Side-chain swaps in a minibinder against a bacterial virulence factor domain-containing protein

The target was a bacterial virulence factor domain-containing protein, or possibly one domain of it: MAKVQILYWQDIPSVVEARDENGVHKELLSERFQELIDLIAMKTKLAGTDEYLMEWAKGKRYEVDGSAEEVAKSVKDDFESQYKEIRKRELAKAVG

The starting design was a minibinder of 64 residues: SSKEKVKRVYKQVRRVLEKFGLPDLIKQLDEMYEEFVANKNKTDKEMIKILYSIKRQVLMDNLN

The site on the target spanned strands and helices. The strands offered a hydrophobic patch of Leu7, Val15, Leu28 and Trp56, bordered by the charged Glu17, Lys26 and Lys58. The helical part carried Gln34 and the acidic Glu31, Glu35 and Asp38, along with Met42, Tyr52 and Leu53.

The binder met this surface mainly through its third helix, from Lys49 to Asp61, and through Leu63 in the loop that followed, while its first helix contributed Arg15. All structures and outcomes described here, however plausible, were computed and not measured. Each trial was made on the working design, meaning the best one so far, and compared with it.

The first trial combined R15N, K49R and L59F, and it scored below the starting design. Binder Arg15 had formed a salt bridge with target Asp50 and a hydrogen bond to the backbone of target Gly48, whereas the shorter asparagine only grazed target Leu53. Binder Arg49 added a salt bridge with target Glu31, and Phe59 lay against target Leu7 and Trp56 as the leucine had. Losing the reach of Arg15 may have been the cost, but the swaps were not tested separately.

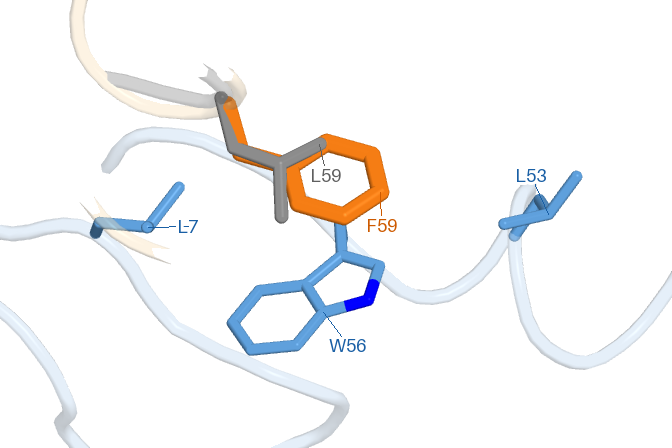
The L59F swap beside target Leu7, Leu53 and Trp56, with the old side chain in gray, the new one in orange and target residues in blue. Dashes in these pictures mark polar contacts in a single prediction; only those that persist from model to model count as bonds in the text.

Next came R56F, which was predicted to be harmful. Binder Arg56, in the third helix, had rested on target Val15 and Leu28 and hydrogen-bonded to the backbone of target Leu29. The phenylalanine gave up that bond while extending its packing to target Ser14 and Trp56. Elsewhere, binder Lys55 lost its hydrogen bond to target Tyr52, and binder Lys49 left target Glu31. A rigid ring may have been too bulky here to let the rest of the helix settle.

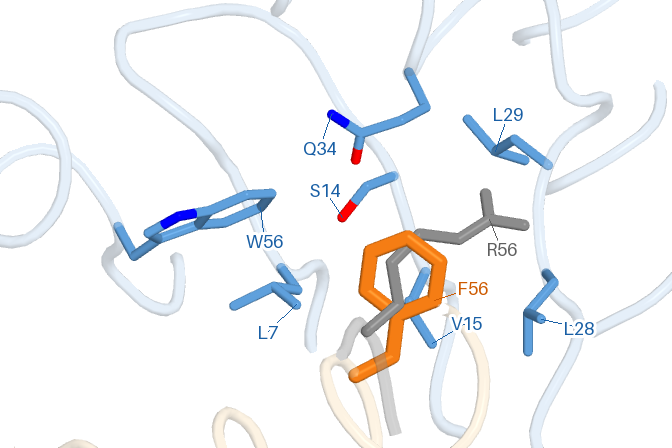
The R56F swap among target Ser14, Val15, Leu28, Leu29 and Trp56.

At the same position, R56A scored above the starting design. Of the arginine's partners, alanine kept only target Leu28. However, binder Tyr52 gained a backbone hydrogen bond with target Gln34, and binder Lys5 formed a salt bridge with target Glu35. Since alanine outdid both arginine and phenylalanine, a small side chain probably let the helix sit more comfortably against the target's strands. This variant became the working design.

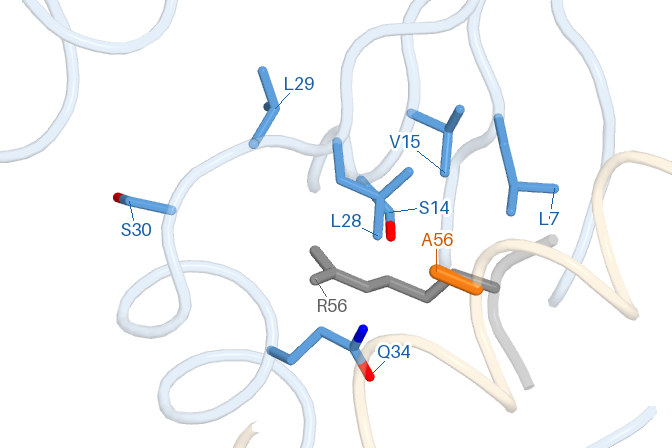
The R56A swap with target Val15, Leu28, Leu29 and Gln34.

The swap A56G was predicted to be harmless, though no improvement. Without the methyl group, the binder residue no longer packed against target Leu28 and only brushed target Leu7, Val15 and Gln34. Glycine usually makes a helix less stable, so its tolerance suggested that smallness mattered more here than any particular contact. The working design kept alanine.

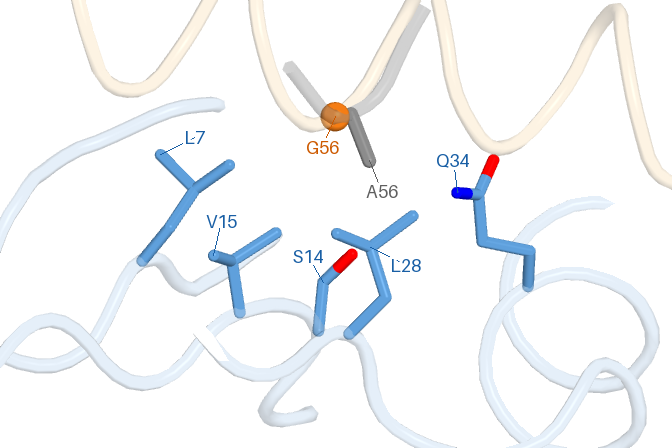
The A56G swap near target Leu7, Val15, Leu28 and Gln34.

With D61P, the design was far less likely to bind, by the model. Binder Asp61, late in the third helix, had made a salt bridge with target Lys26 while lying near the like charge of target Glu17. Proline removed both the attraction and the repulsion, leaving only faint contact with target Lys26 and Lys58. Because proline lacks the amide hydrogen that a helix relies on, it may also have distorted this end of the binder.

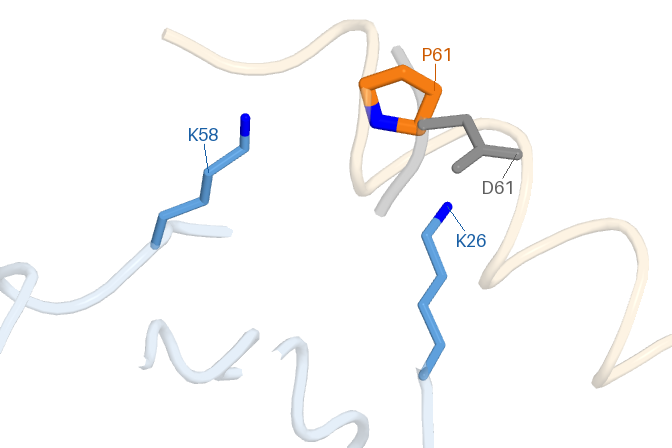
The D61P swap beside target Lys26 and Lys58.

The trial of M60Q scored about level with the working design. Binder Met60 had stretched across target Gln5, Leu7, Val15, Glu17 and Lys58. Glutamine packed against target Val15 and Lys26, hydrogen-bonded to target Glu17 and preserved the backbone hydrogen bond with target Lys58. The new polar contact may have offset the lost hydrophobic packing, and methionine stayed.

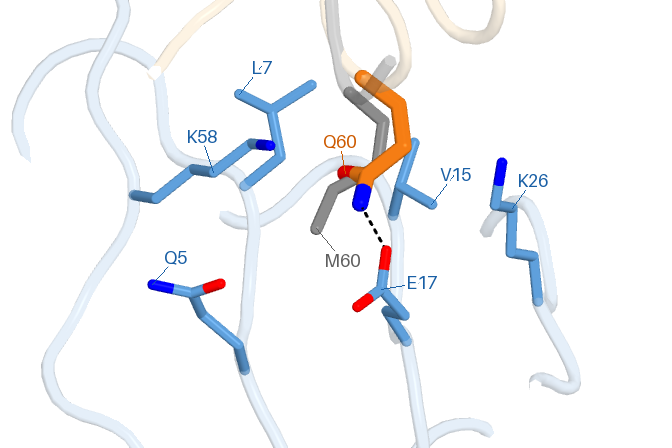
The M60Q swap among target Gln5, Leu7, Val15, Glu17, Lys26 and Lys58.

In the binder's terminal loop, L63Y was predicted to be very harmful. Like the leucine, tyrosine leaned on target Trp56 and made a backbone hydrogen bond with target Lys58, and it even added a hydrogen bond to the backbone of target Leu53. Binder Tyr52 lost its backbone bond with target Gln34, but that had also happened without penalty under M60Q. The contacts did not explain so large a drop.

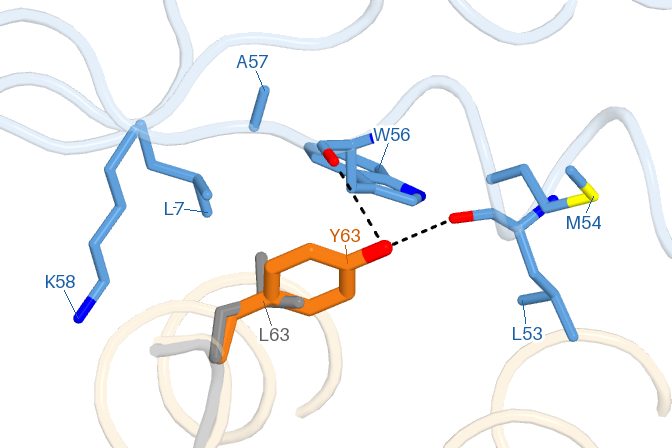
The L63Y swap with target Leu53, Trp56, Ala57 and Lys58.

A trial joining L59F, M60V and L63Y scored far below the working design. The original binder residues had together covered target Leu7, Val15 and Trp56, but the variant could not be placed on the target with confidence, so its contacts were unknown. L63Y had been very damaging alone and could have sufficed here. Nothing separate could be concluded about the phenylalanine or the valine.

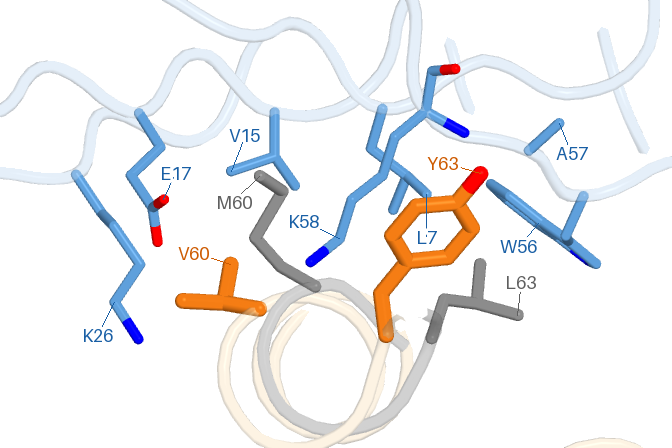
The M60V and L63Y swaps, with the variant laid onto the earlier design's pose, near target Leu7, Val15, Trp56 and Lys58.

At the binder's C-terminus, N64R left the design about as likely to bind as before, by the model. Asparagine and arginine alike made only glancing contact with target Lys58. The added positive charge found no partner, as would be expected of a residue at the fringe of the interface, and the swap was not kept.

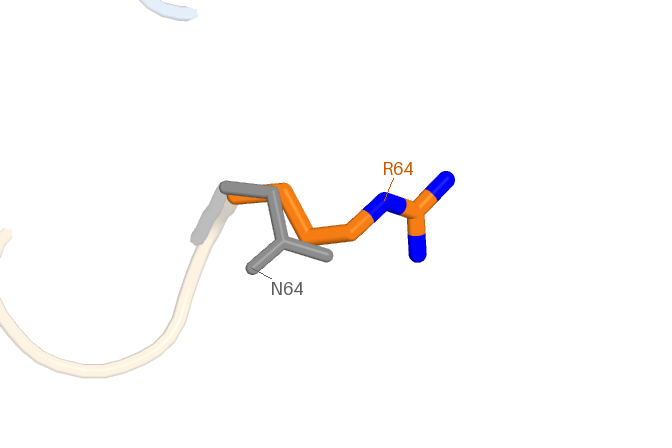
The N64R swap, with no target residue close enough to be drawn.

The next swap, Y52F, was predicted to be helpful. Binder Tyr52 had lain along target Gln34, Glu35 and Asp38, with a hydrogen bond to Asp38 and a backbone one with Gln34. Phenylalanine kept the packing without either bond, and target Asp38 exchanged its salt bridge with binder Lys55 for one with binder Arg8. A hydroxyl must shed water to enter an interface, and this one may not have repaid that cost. Phe52 joined Ala56 in the working design.

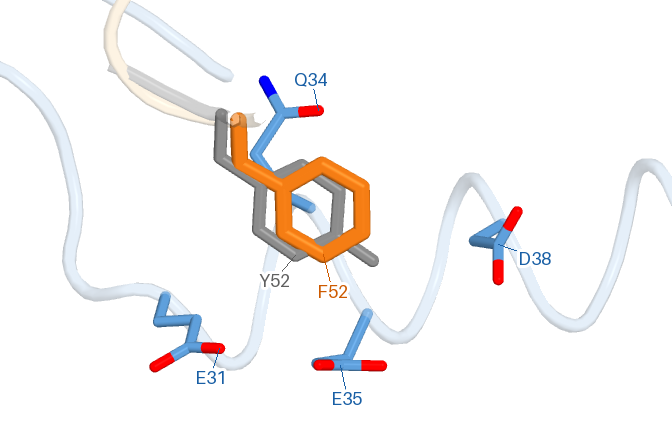
The Y52F swap against target Glu31, Gln34, Glu35 and Asp38.

Together, R15A, V16L and L63V made the design much less likely to bind, by the model. Binder Ala15 had no lasting contact to replace the arginine's bonds with target Gly48 and Asp50, although binder Lys19 took up a salt bridge with the latter. Binder Leu16 settled against target Leu53, and binder Val63 kept the leucine's contacts while adding target Leu7. Binder Arg8 also lost its hold on target Asp38 and Met42. Removing Arg15 and altering Leu63 had each featured in earlier setbacks, so either could have contributed.

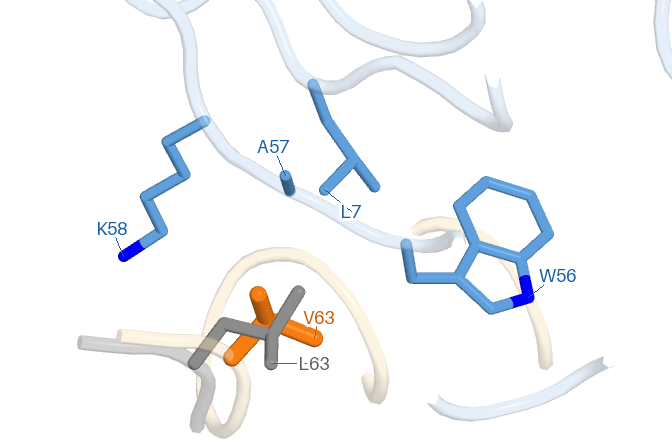
The L63V swap beside target Leu7, Trp56, Ala57 and Lys58.

The combination of S53E, K55E and Q57L, all in the third helix, scored above the working design. Binder Glu53 packed against target Leu28, which the serine had scarcely reached, and binder Leu57 offered that same leucine a more hydrophobic partner than glutamine. Binder Glu55 kept a hydrogen bond to target Tyr52 but dropped the lysine's contacts with target Gln34 and Trp56. Meanwhile binder Lys5 gained a salt bridge with target Asp38, and binder Ala56 lost touch with target Leu28. Better cover of that leucine from positions 53 and 57 was a plausible reason for the gain, though no swap could be credited alone. All three were carried forward.

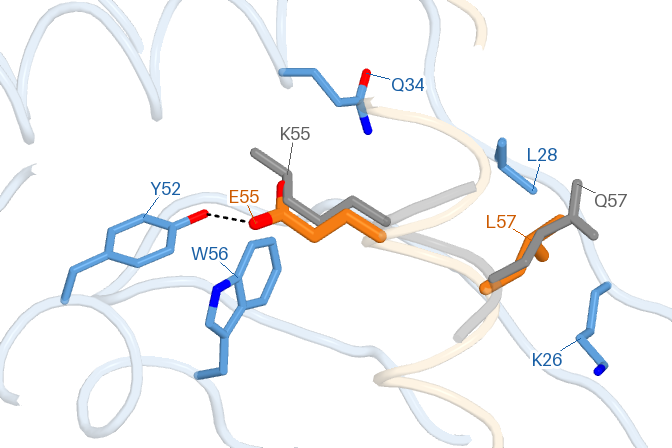
The K55E and Q57L swaps with target Lys26, Leu28, Gln34, Tyr52 and Trp56.

L57W followed and was predicted to be harmless. The tryptophan stayed on target Leu28, as binder Leu57 had, and also reached target Lys26. There seemed to be room for a large ring here, but the extra surface brought no clear benefit, so leucine remained.

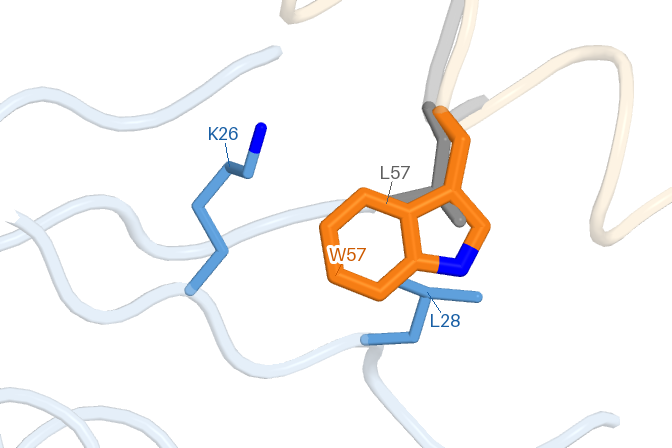
The L57W swap beside target Lys26 and Leu28.

With M60F, the variant scored neither clearly above nor below the working design. The ring retained all of the methionine's partners and added target Lys26, while neighboring binder Leu59 lost contact with target Leu7. Packing gained at one position may have been paid for at the next, and Met60 was retained.

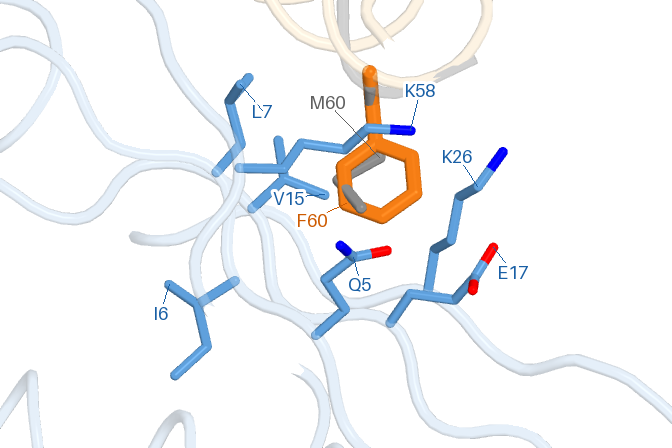
The M60F swap among target Gln5, Leu7, Val15, Glu17, Lys26 and Lys58.

The swap F52W made binding no more or less likely, by the model. Binder Phe52 by now rested on target Gln34 and Asp38, and the broader tryptophan spread onto target Glu31 and Glu35 as well. Binder Lys5, however, lost its salt bridge with target Glu35. This face of the target helix appeared to accept either ring, and the working design kept phenylalanine.

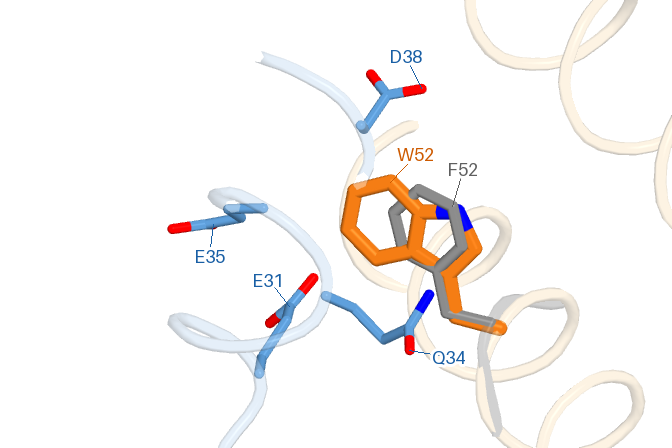
The F52W swap against target Glu31, Gln34, Glu35 and Asp38.

A trial of V16E, F52Y and L57A was predicted to be harmful. Binder Glu16 packed against target Leu53, which the valine had only grazed. The restored binder Tyr52 lay on target Gln34 and Glu35 without engaging Asp38, and binder Ala57 no longer held target Leu28. The result agreed with the earlier preference for phenylalanine over tyrosine and with the suspected value of covering target Leu28, but it could not divide the blame.

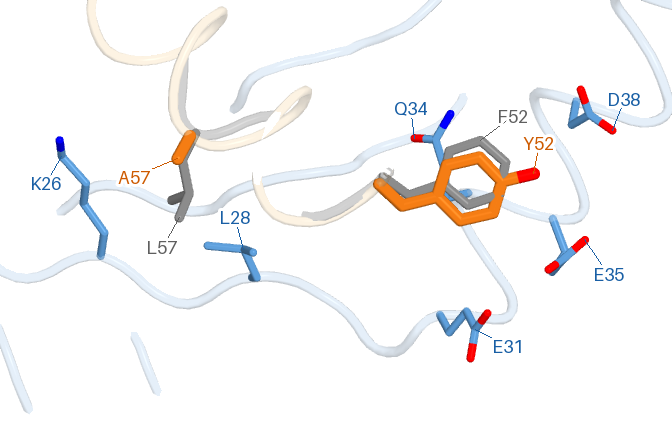
The F52Y and L57A swaps with target Leu28, Gln34, Glu35 and Asp38.

Made together, K5R, D61E and N64G scored about the same as the working design. Binder Arg5 reproduced the lysine's salt bridges with target Glu35 and Asp38. Binder Glu61 kept the bridge to target Lys26 and no longer sat close to target Glu17, while Gly64 remained as marginal as the asparagine. Preserving the charge pairs probably explained the even result, and none of the swaps was adopted.

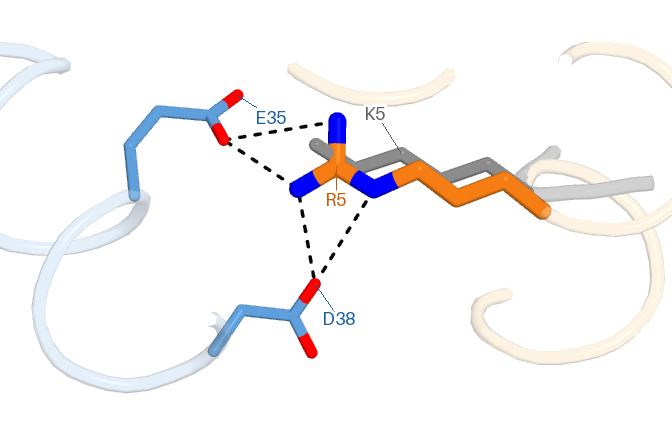
The K5R swap facing target Glu35 and Asp38.

M60L was predicted to be harmless but offered no gain. Leucine packed against target Leu7, Glu17 and Lys26, giving up the methionine's packing with target Gln5, Val15 and Lys58. The backbone hydrogen bond with target Lys58 survived, as it had with glutamine and phenylalanine. Backbone placement may therefore have mattered more at binder position 60 than the exact side chain, and methionine again stayed.

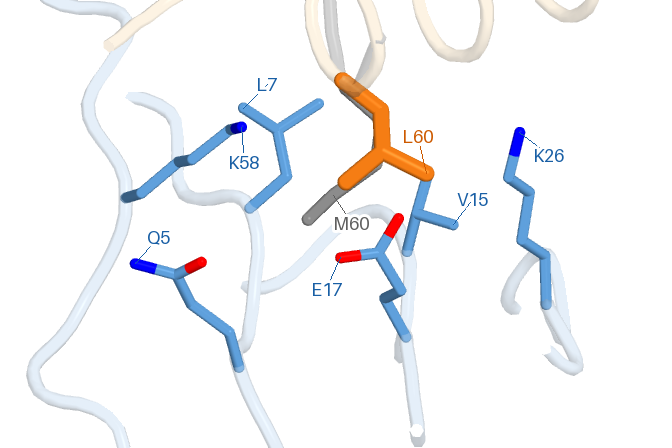
The M60L swap among target Leu7, Val15, Glu17, Lys26 and Lys58.

In the first helix, Q12R scored on a par with the working design. Like binder Gln12, the arginine packed against target Tyr52 and hydrogen-bonded to it, and it added a salt bridge with target Asp38. That aspartate was already paired with binder Lys5 and Arg8, so another positive charge perhaps had little to offer. The swap was left out.

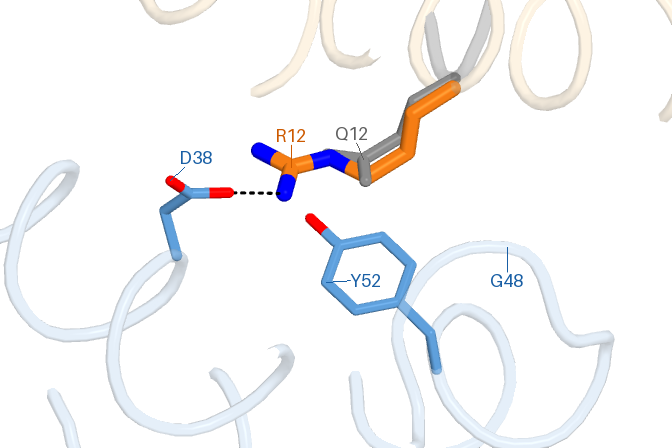
The Q12R swap near target Asp38, Gly48 and Tyr52.

The best design overall carried Y52F, S53E, K55E, R56A and Q57L. It scored far above the starting design, and its interface was predicted with confidence.

Its sequence was: SSKEKVKRVYKQVRRVLEKFGLPDLIKQLDEMYEEFVANKNKTDKEMIKILFEIEALVLMDNLN

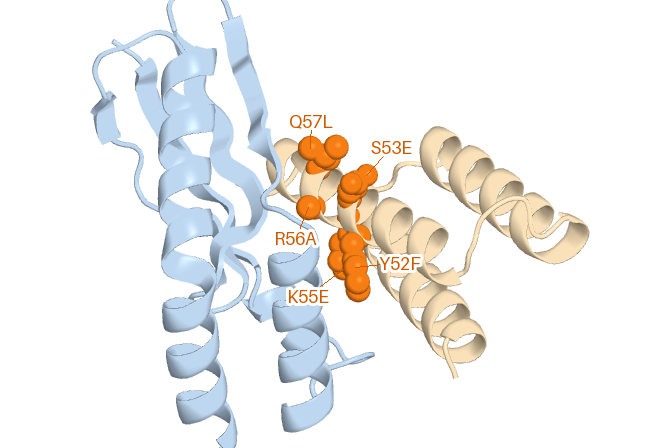
The whole final complex, with the target in pale blue, the binder in pale orange and the side chains that differ from the start as orange spheres.

Against this target, the predictions favored an interface carried by the binder's third helix and terminal loop. The clearest preferences were for a small residue at position 56, alanine or glycine, and for phenylalanine or tryptophan at position 52 against target Gln34 and Asp38. Glu53, Glu55 and Leu57 were favored as a set, covering target Leu28 and hydrogen-bonding to target Tyr52. Binder Leu59, Met60 and Leu63 covered the patch around target Leu7 and Trp56, with positions 60 and 63 making backbone hydrogen bonds with target Lys58. Position 60 also accepted glutamine, phenylalanine or leucine, and position 64 seemed to matter little.

Around that core, the favored designs had positive side chains at binder positions 5 and 8 facing the target's acidic helix, a hydrogen-bonding residue at 12 beside target Tyr52, and an acidic residue at 61 paired with target Lys26. The predictions argued against arginine or phenylalanine at 56 and tyrosine at 52, and strongly against proline at 61 and tyrosine at 63. They also leaned toward keeping binder Arg15, which reached the backbone of target Gly48, although it was only ever replaced alongside other swaps.